The binder covers a surface of strands and neighbouring loops, running out to the C-terminal tail, on the molybdopterin synthase sulfur carrier subunit from Planctomycetota. It is a 94-residue minibinder that meets this surface mainly with its first two helices. All structures and binding effects described here are predicted by computation, and none is measured in the laboratory.

Target sequence: MPKVFIPASLRLAANGLREVELPGATVRELVLALEQRFPALKGRLREEDKLRAGLAVSIDSTVSLRGLMQEVAPSSEVHFLAAIGGG

Starting binder sequence: MSVLRLIFRLFIIVLKSGDKDDIEDFLDDASFLLKVQSKKKKDKKIYKRVEKLLELGKRELRKNGSKKYRKALRKILRKMGFEVELYEEESSDQ

This is the structural model for those sequences.
């Protein structure tokens, strides 16, 4: 399962966790799994079917420009980076 | 684009538009990402240099209170821009 690192601005909404392992083969699937596991994250990572403005995703050593469509391997480490916390 | 360039571009945005908490959260997240990357990248001293700049930024943010931290962080951002350019030159020499 991919390992997803929660940005500092959103860790409270993720019950204080810094990282979680989640099922998913795309960033979209990981975001939906995060929202299901932590309902307080709903609306914090995406707006409708797009990654939230001001949020970026890095998969392993590579910055993704494909947003929610980006594919993710089972061994991947996924980092979300936020310039503005949204809150 | 590289993780270094992404962090540099986001740092510009957060320094212009973010409050102190936004900047601190960004510096924490960016520093952690670079720490992970520097352990995975053999002989990538540039990742360690940028990580150290971000850690210095976190110290300046805490140290300077309400008004002078932005000036200190702008100096750090300028140094980071130099390091990102150096990384891109080294990568293009391959």
């Amino acid at each position: 399962m991919p390992k997803v690192f929660i940005p500092a601005s959103l860790r409270l909404a993720a019950n204080g966790l810094r990282e979680v392992e989640l099922p998913g083969a795309t960033v979209r699937e990981l975001v939906l799994a995060l929202e299901q596991r932590f309902p307080a994250l709903k609306g914090r990572l995406r707006e409708e079917d797009k990654l939230r403005a001001g949020l970026a995703v890095s998969i392993d050593s590579t910055v993704s420009l494909r947003g929610l469509m980006q594919e993710v391997a089972p061994s991947s480490e996924v980092h979300f980076l936020a310039a503005i916390g949204g809150g | 684009m590289s993780v270094l360039r992404l962090i540099f571009r986001l740092f510009i945005i957060v320094l212009k538009s973010g409050d102190k908490d936004d900047i601190e959260d960004f510096l924490d997240d960016a520093s952690f990402l670079l720490k992970v990357q520097s352990k995975k990248k053999k002989d990538k001293k540039i990742y360690k240099r940028v990580e150290k700049l971000l850690e210095l930024g976190k110290r300046e943010l805490r140290k300077n209170g309400s008004k002078k931290y932005r000036k200190a962080l702008r100096k750090i951002l300028r140094k980071m821009g130099f390091e990102v350019e150096l990384y891109e030159e080294e990568s293009s020499d391959q």

Each step introduces mutations into the parent sequence, meaning the best binder so far, and is judged against it.

## Step 1: Ala30Leu

Ala30, in the binder's second helix, only grazes target Leu81. The predicted effect of Ala30Leu is strongly negative, and the parent sequence stays. The variant cannot be placed on the target with confidence, which suggests there is too little room here for leucine.

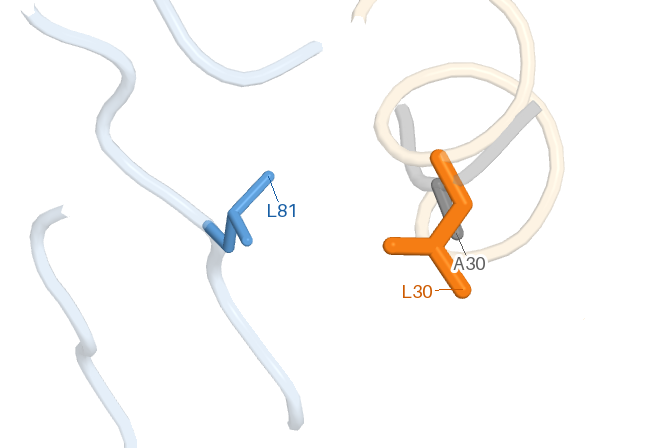
Ala30Leu beside target Leu81, with the old side chain in gray, the new one in orange and the target in blue. These views use one predicted model apiece and draw its polar contacts as dashes; the text counts only contacts that most of the models share.

## Step 2: Ser2Thr, Ala30Val, Gln37Lys and Lys40Glu

Near the binder's N-terminus, Ser2 brushes target Val63. In helix 2, Ala30 grazes target Leu81, Gln37 packs against and hydrogen-bonds to target Ser61, and Lys40 forms a salt bridge with target Glu77.

Predicted binding is weaker, so all four mutations are dropped. Thr2 remains peripheral and Lys37 keeps the Ser61 interactions, but Val30 has no lasting contact and Glu40 puts a negative charge next to target Glu77. Exchanging attraction for repulsion is a likely cause, though the mutations are not separated.

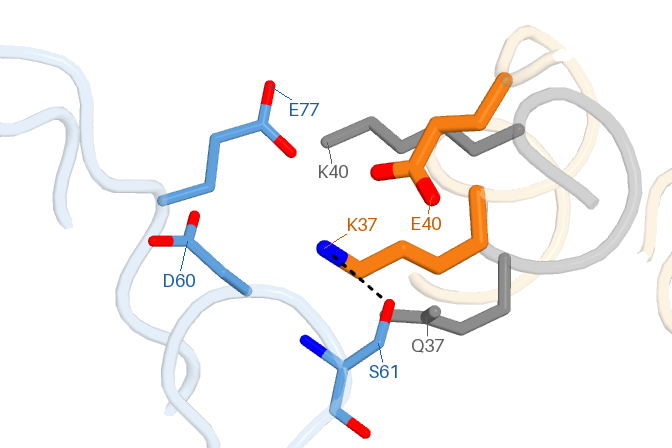
Gln37Lys and Lys40Glu with target Asp60, Ser61 and Glu77.

## Step 3: Ile13Gln and Ser17Thr

Both positions lie in helix 1, where Ile13 rests on target Ala83 and Ser17 lightly touches target Ile84. The variant is a better predicted binder and becomes the parent sequence.

Gln13 and Thr17 make much the same contacts as their predecessors. Further away, binder Val36 gains packing on target Phe5 and His79, and binder Gln37 on target Asp60, while binder Phe32 leaves His79. A small shift in how the helices sit may account for the gain.

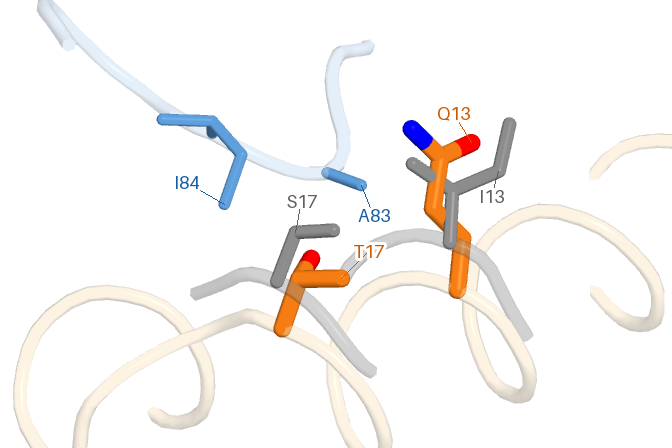
Ile13Gln and Ser17Thr with target Ala83 and Ile84.

## Step 4: Leu10Met and Leu33Ile

Leu10 in helix 1 and Leu33 in helix 2 both lie against target Leu81, and Leu33 also meets target His79. Together the mutations are predicted to destabilize the complex, and neither is kept.

Met10 extends to target Ala82 and Ala83, and Ile33 retains leucine's partners. However, binder Gln13, Val36 and Gln37 lose their packing on target Ala83, His79 and Asp60, respectively. The extra local reach may come at the expense of the wider fit.

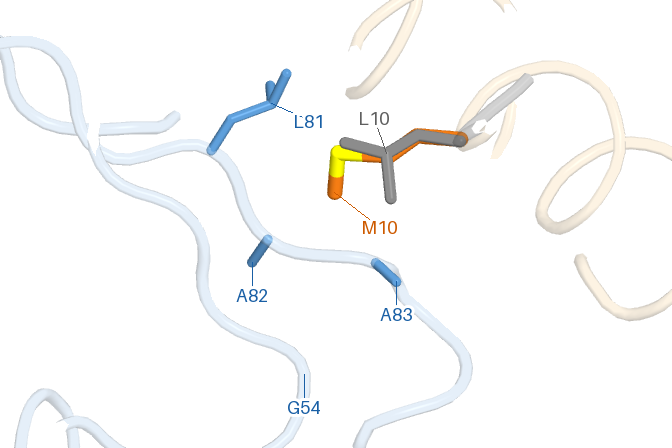
Leu10Met with target Gly54, Leu81, Ala82 and Ala83.

## Step 5: Ile7Met and Leu10Arg

In helix 1, Ile7 skims target Leu81 and Leu10 packs against it. This pair is predicted to be severely damaging and is discarded. No reliable binding pose emerges. Arginine probably brings a charge onto a nonpolar patch with nothing to balance it, although Met7 may also contribute.

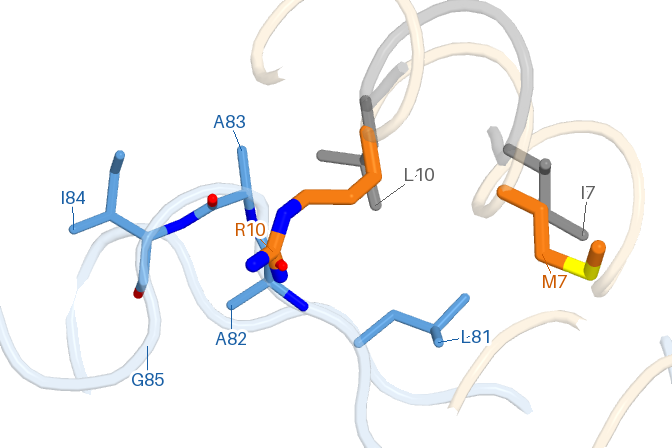
Leu10Arg and Ile7Met, laid onto the parent's pose, with target residues Leu81 to Gly85.

## Step 6: Phe32Thr and Val36Arg

Phe32 and Val36, a turn apart in helix 2, both contact target Phe5, and Val36 also touches target His79. The predicted effect is positive, and both mutations join the parent sequence.

Thr32 and Arg36 still pack on Phe5, and Arg36 adds a salt bridge to target Glu77. That bridge plausibly outweighs the nearby like charge of target Lys3 and binder Gln37's lost contacts with target Asp60 and Glu77. The share due to Thr32 is unknown.

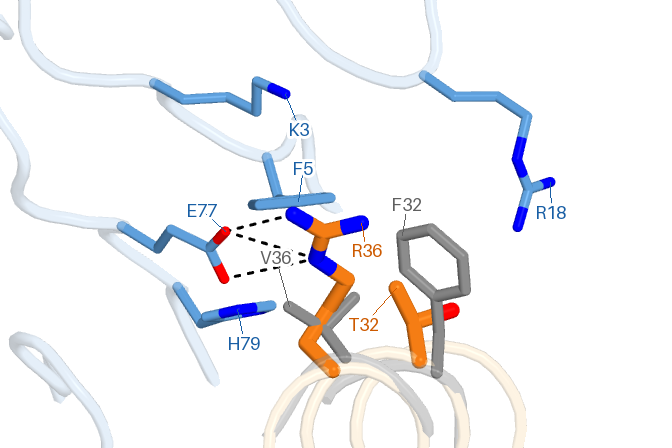
Val36Arg and Phe32Thr with target Lys3, Phe5, Arg18, Glu77 and His79.

## Step 7: Phe8Leu

Phe8 sits in helix 1 and has no consistent contact with the target. Phe8Leu is predicted to be advantageous and is carried forward. Leu8 also stays clear of the target, so the contacts offer no explanation. The effect may arise within the binder's own fold.

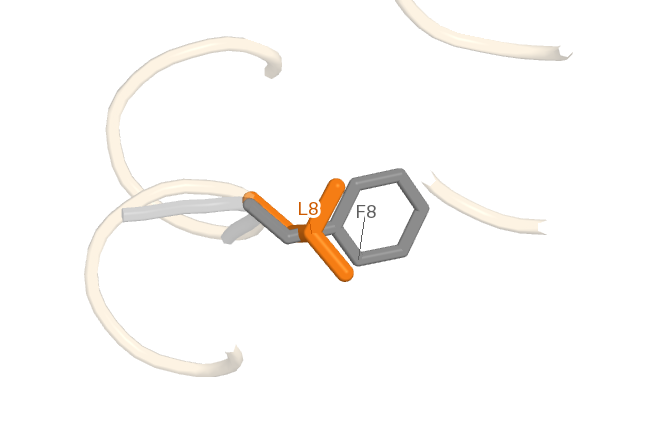
Phe8Leu, with no target residue near enough to be drawn.

## Step 8: Asp22Lys and Asp29Asn

In helix 2, Asp22 lies loosely against target Ala83, Ile84 and Gly85. Asp29 packs on target Pro7 and Ala8 and hydrogen-bonds to the Ala8 backbone. Predicted binding is much weaker, and the parent sequence stands.

Lys22 grazes only Gly85. Asn29 keeps the hydrogen bond and the Pro7 contact, but both it and binder Asp25 lose their packing on Ala8. Removing negative charge may be costly here, since target Arg11 is nearby and pairs with Asp29 in the starting design. Either mutation could be responsible.

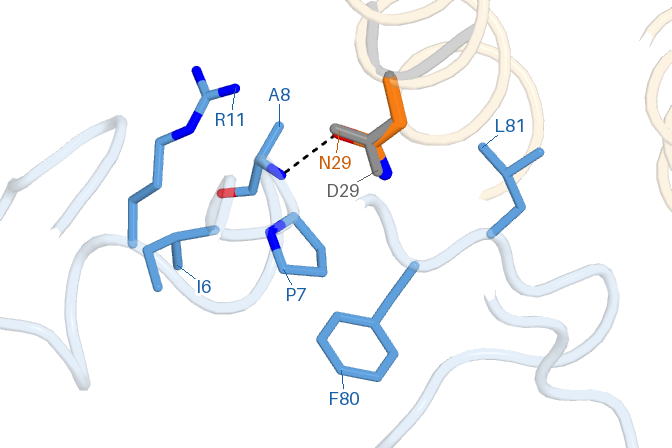
Asp29Asn with target Ile6, Pro7, Ala8, Arg11, Phe80 and Leu81.

## Step 9: Met1Glu

Met1, at the binder's N-terminus, makes only glancing contact with target Val63. Met1Glu gives a far poorer predicted binder and is rejected. Glu1 touches Val63 just as lightly. Binder Leu33 loses target Leu81, while binder Val3 and Asp28 gain target Thr62 and Ala8, but these shifts do not clearly explain so large a loss.

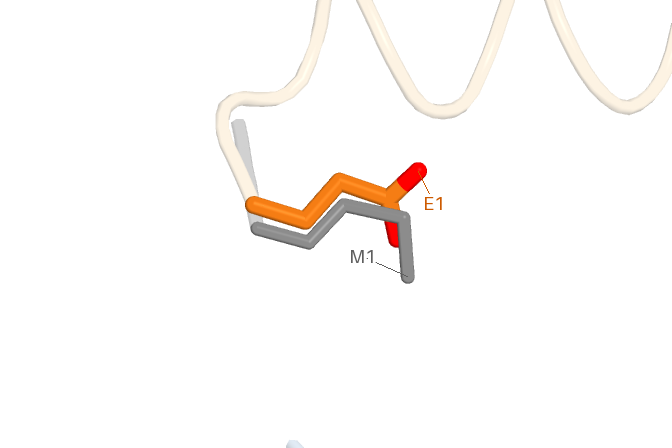
Met1Glu, with no target residue close enough to show.

## Step 10: Phe26Gln

Phe26, in helix 2, just reaches target Ala82. Phe26Gln is predicted to destabilize the complex greatly and is not retained. The model finds no convincing pose. Because the original contact is so slight, the ring may matter chiefly as hydrophobic support for the binder's helices, a role that polar glutamine would fill poorly.

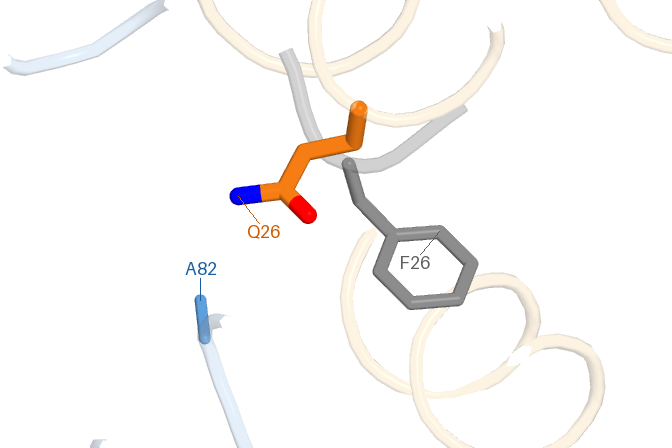
Phe26Gln beside target Ala82.

## Step 11: Thr17Val and Asp25Arg

Thr17 in helix 1 brushes target Ile84, and Asp25 in helix 2 lies on target Ala8 and Ser9. The pair is predicted to be tolerated, with essentially no change, so the parent sequence remains.

Val17 packs more fully on Ile84, and Arg25 keeps both of aspartate's partners. Position 25 seems not to need a negative charge, unless the added packing masks a cost.

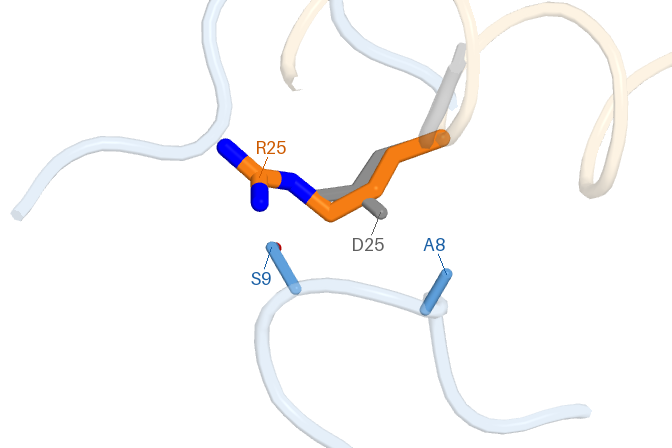
Asp25Arg with target Ala8 and Ser9.

## Step 12: Leu10Tyr, Gly18Gln, Gln37Val and Leu56Glu

Leu10 packs on target Leu81, and Gln37 touches and hydrogen-bonds to target Ser61. Gly18, in the loop after helix 1, and Leu56, in helix 3, have no regular target partners. The combination is predicted to stabilize the complex, and all four mutations enter the parent sequence.

Tyr10 spreads over target Gly54, Ala56, Leu81, Ala82 and Ala83. Gln18 packs on target Ile84 and hydrogen-bonds to the backbone of target Gly85. Val37 stays on Ser61 without the hydrogen bond, and Glu56 remains outside the interface. Binder Phe26 now meets Leu81, while binder Leu33 trades it for target Ser58. A broad ring covering small residues and a new hold on the tail are plausible sources of the gain, but neither is tested alone.

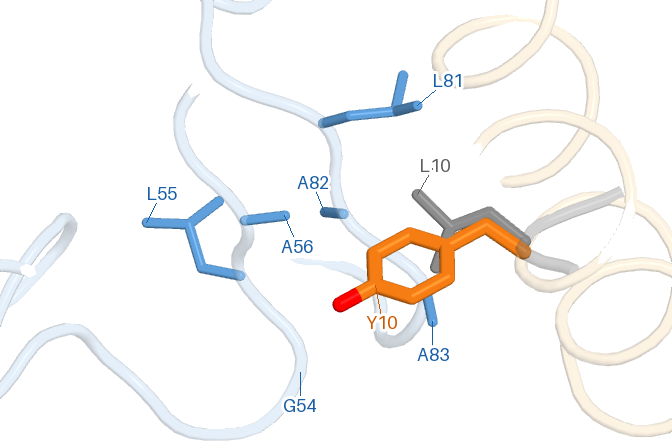
Leu10Tyr with target Gly54, Leu55, Ala56, Leu81, Ala82 and Ala83.

## Step 13: Asp19Gly and Asp28Glu

Asp19 is a loop residue with no stable target contact, while Asp28 in helix 2 forms a salt bridge with target Arg18. The predicted effect is neutral, and the mutations are left out.

Gly19 likewise has no partner. The longer Glu28 bridges to target Arg11 as well as Arg18. Exposed salt bridges compete with water, so the addition may be worth little, or the flexibility of Gly19 may offset it.

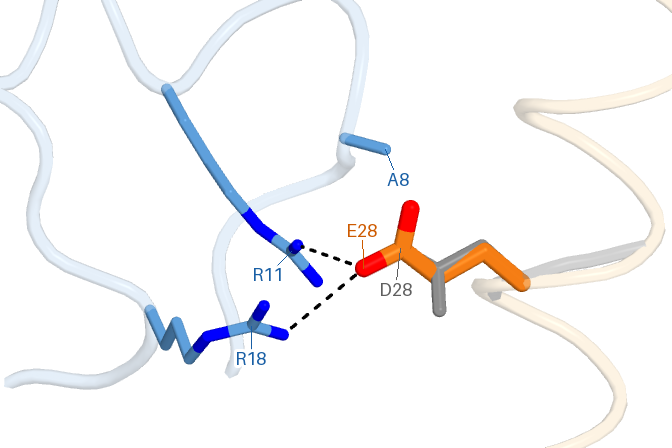
Asp28Glu with target Ala8, Arg11 and Arg18.

## Step 14: Ser2Asn, Tyr10Phe, Asp29Leu and Lys41Arg

The loop residues Ser2 and Lys41 skim target Val63 and Ser61, respectively. Tyr10 covers the patch around target Leu81, and Asp29 contacts target Pro7 and the Ala8 backbone. The variant is a much poorer predicted binder and is set aside.

It adopts a different pose, with Phe10 on target Ile84, Leu29 on target Ser58, Ser61, His79 and Leu81, and Asn2 and Arg41 out of contact. Leucine's side chain cannot hydrogen-bond to Ala8 and may seek less polar surroundings, which could move the binder. The loss of tyrosine's hydroxyl may matter too.

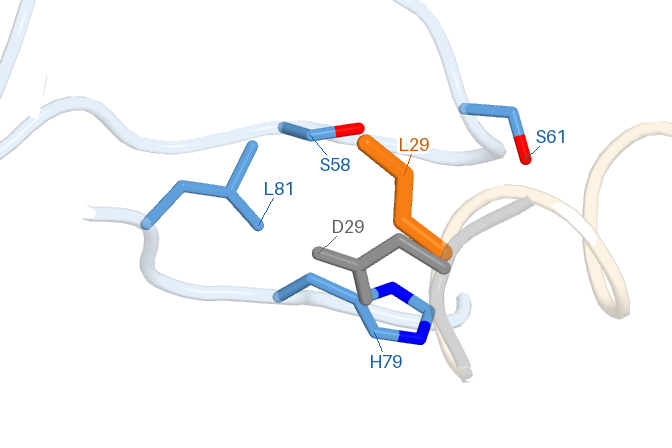
Asp29Leu with target Ser58, Ser61, His79 and Leu81, the old binder laid onto the new pose.

## Step 15: Gln18Glu and Arg36His

Gln18 holds target Ile84 and the Gly85 backbone. Arg36 packs on target Phe5 and His79 and pairs with target Glu77, close to target Lys3. Predicted binding becomes far weaker, and the parent sequence is unchanged.

Glu18 loses its hold on the tail, perhaps because a carboxylate cannot donate a hydrogen bond as an amide can. His36 keeps the packing but lacks the salt bridge. Binder Val14 also leaves target Ala83, and a new hydrogen bond from binder Tyr10 to the target Gly54 backbone apparently does not compensate. Both mutations may share the cost.

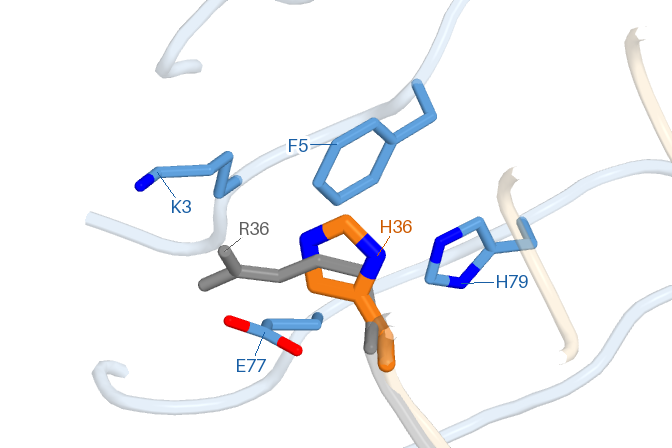
Arg36His with target Lys3, Phe5, Glu77 and His79.

## Step 16: Leu33Gln

Leu33, in helix 2, packs against target Ser58 and His79. Leu33Gln is predicted to be highly damaging and is not adopted. The variant has no dependable pose, probably because it puts a polar amide into a sheltered site suited to leucine.

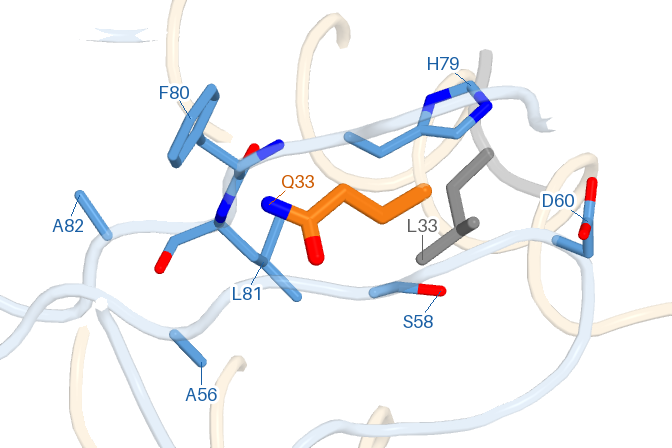
Leu33Gln, laid onto the parent's pose, with target residues including Ser58, His79 and Leu81.

## The resulting design

The best design comes from step 12 and carries Phe8Leu, Leu10Tyr, Ile13Gln, Ser17Thr, Gly18Gln, Phe32Thr, Val36Arg, Gln37Val and Leu56Glu. Its predicted binding is far stronger than that of the starting design, and its interface is modelled with confidence.

Final binder sequence: MSVLRLILRYFIQVLKTQDKDDIEDFLDDASTLLKRVSKKKKDKKIYKRVEKLLEEGKRELRKNGSKKYRKALRKILRKMGFEVELYEEESSDQ

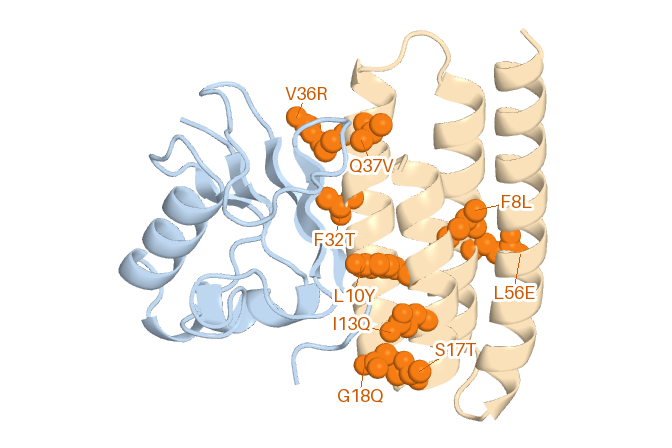
The whole final complex, with the target in pale blue, the binder in pale orange and side chains that differ from the start as orange spheres.

## What this target wants

The predictions favor a largely nonpolar centre. Binder Leu6, Tyr10 and Phe26 gather around target Leu81, with tyrosine spanning the small residues beside it, and Leu33 covers target Ser58 and His79. Position 30 does best as alanine. Glutamine at 26 or 33 and leucine at 30 each carry a large predicted penalty on their own, and arginine at 10 is suspect.

Around that centre, the predictions favor specific polar partners, though the evidence comes from combined mutations. These are a neutral amide at binder position 18 for the target's tail, aspartate at 29 for the target Ala8 backbone, and positive side chains at 36 and 40 for target Glu77, with Lys40 also reaching target Asp60. Positions 25 and 28 appear more permissive, accepting arginine and glutamate, respectively.

The predictions argue against an acid facing target Glu77 and against giving up the acids at binder positions 22 and 29 together. They also prefer methionine to glutamate at position 1 and leucine to phenylalanine at position 8, so residues with little or no target contact still deserve attention.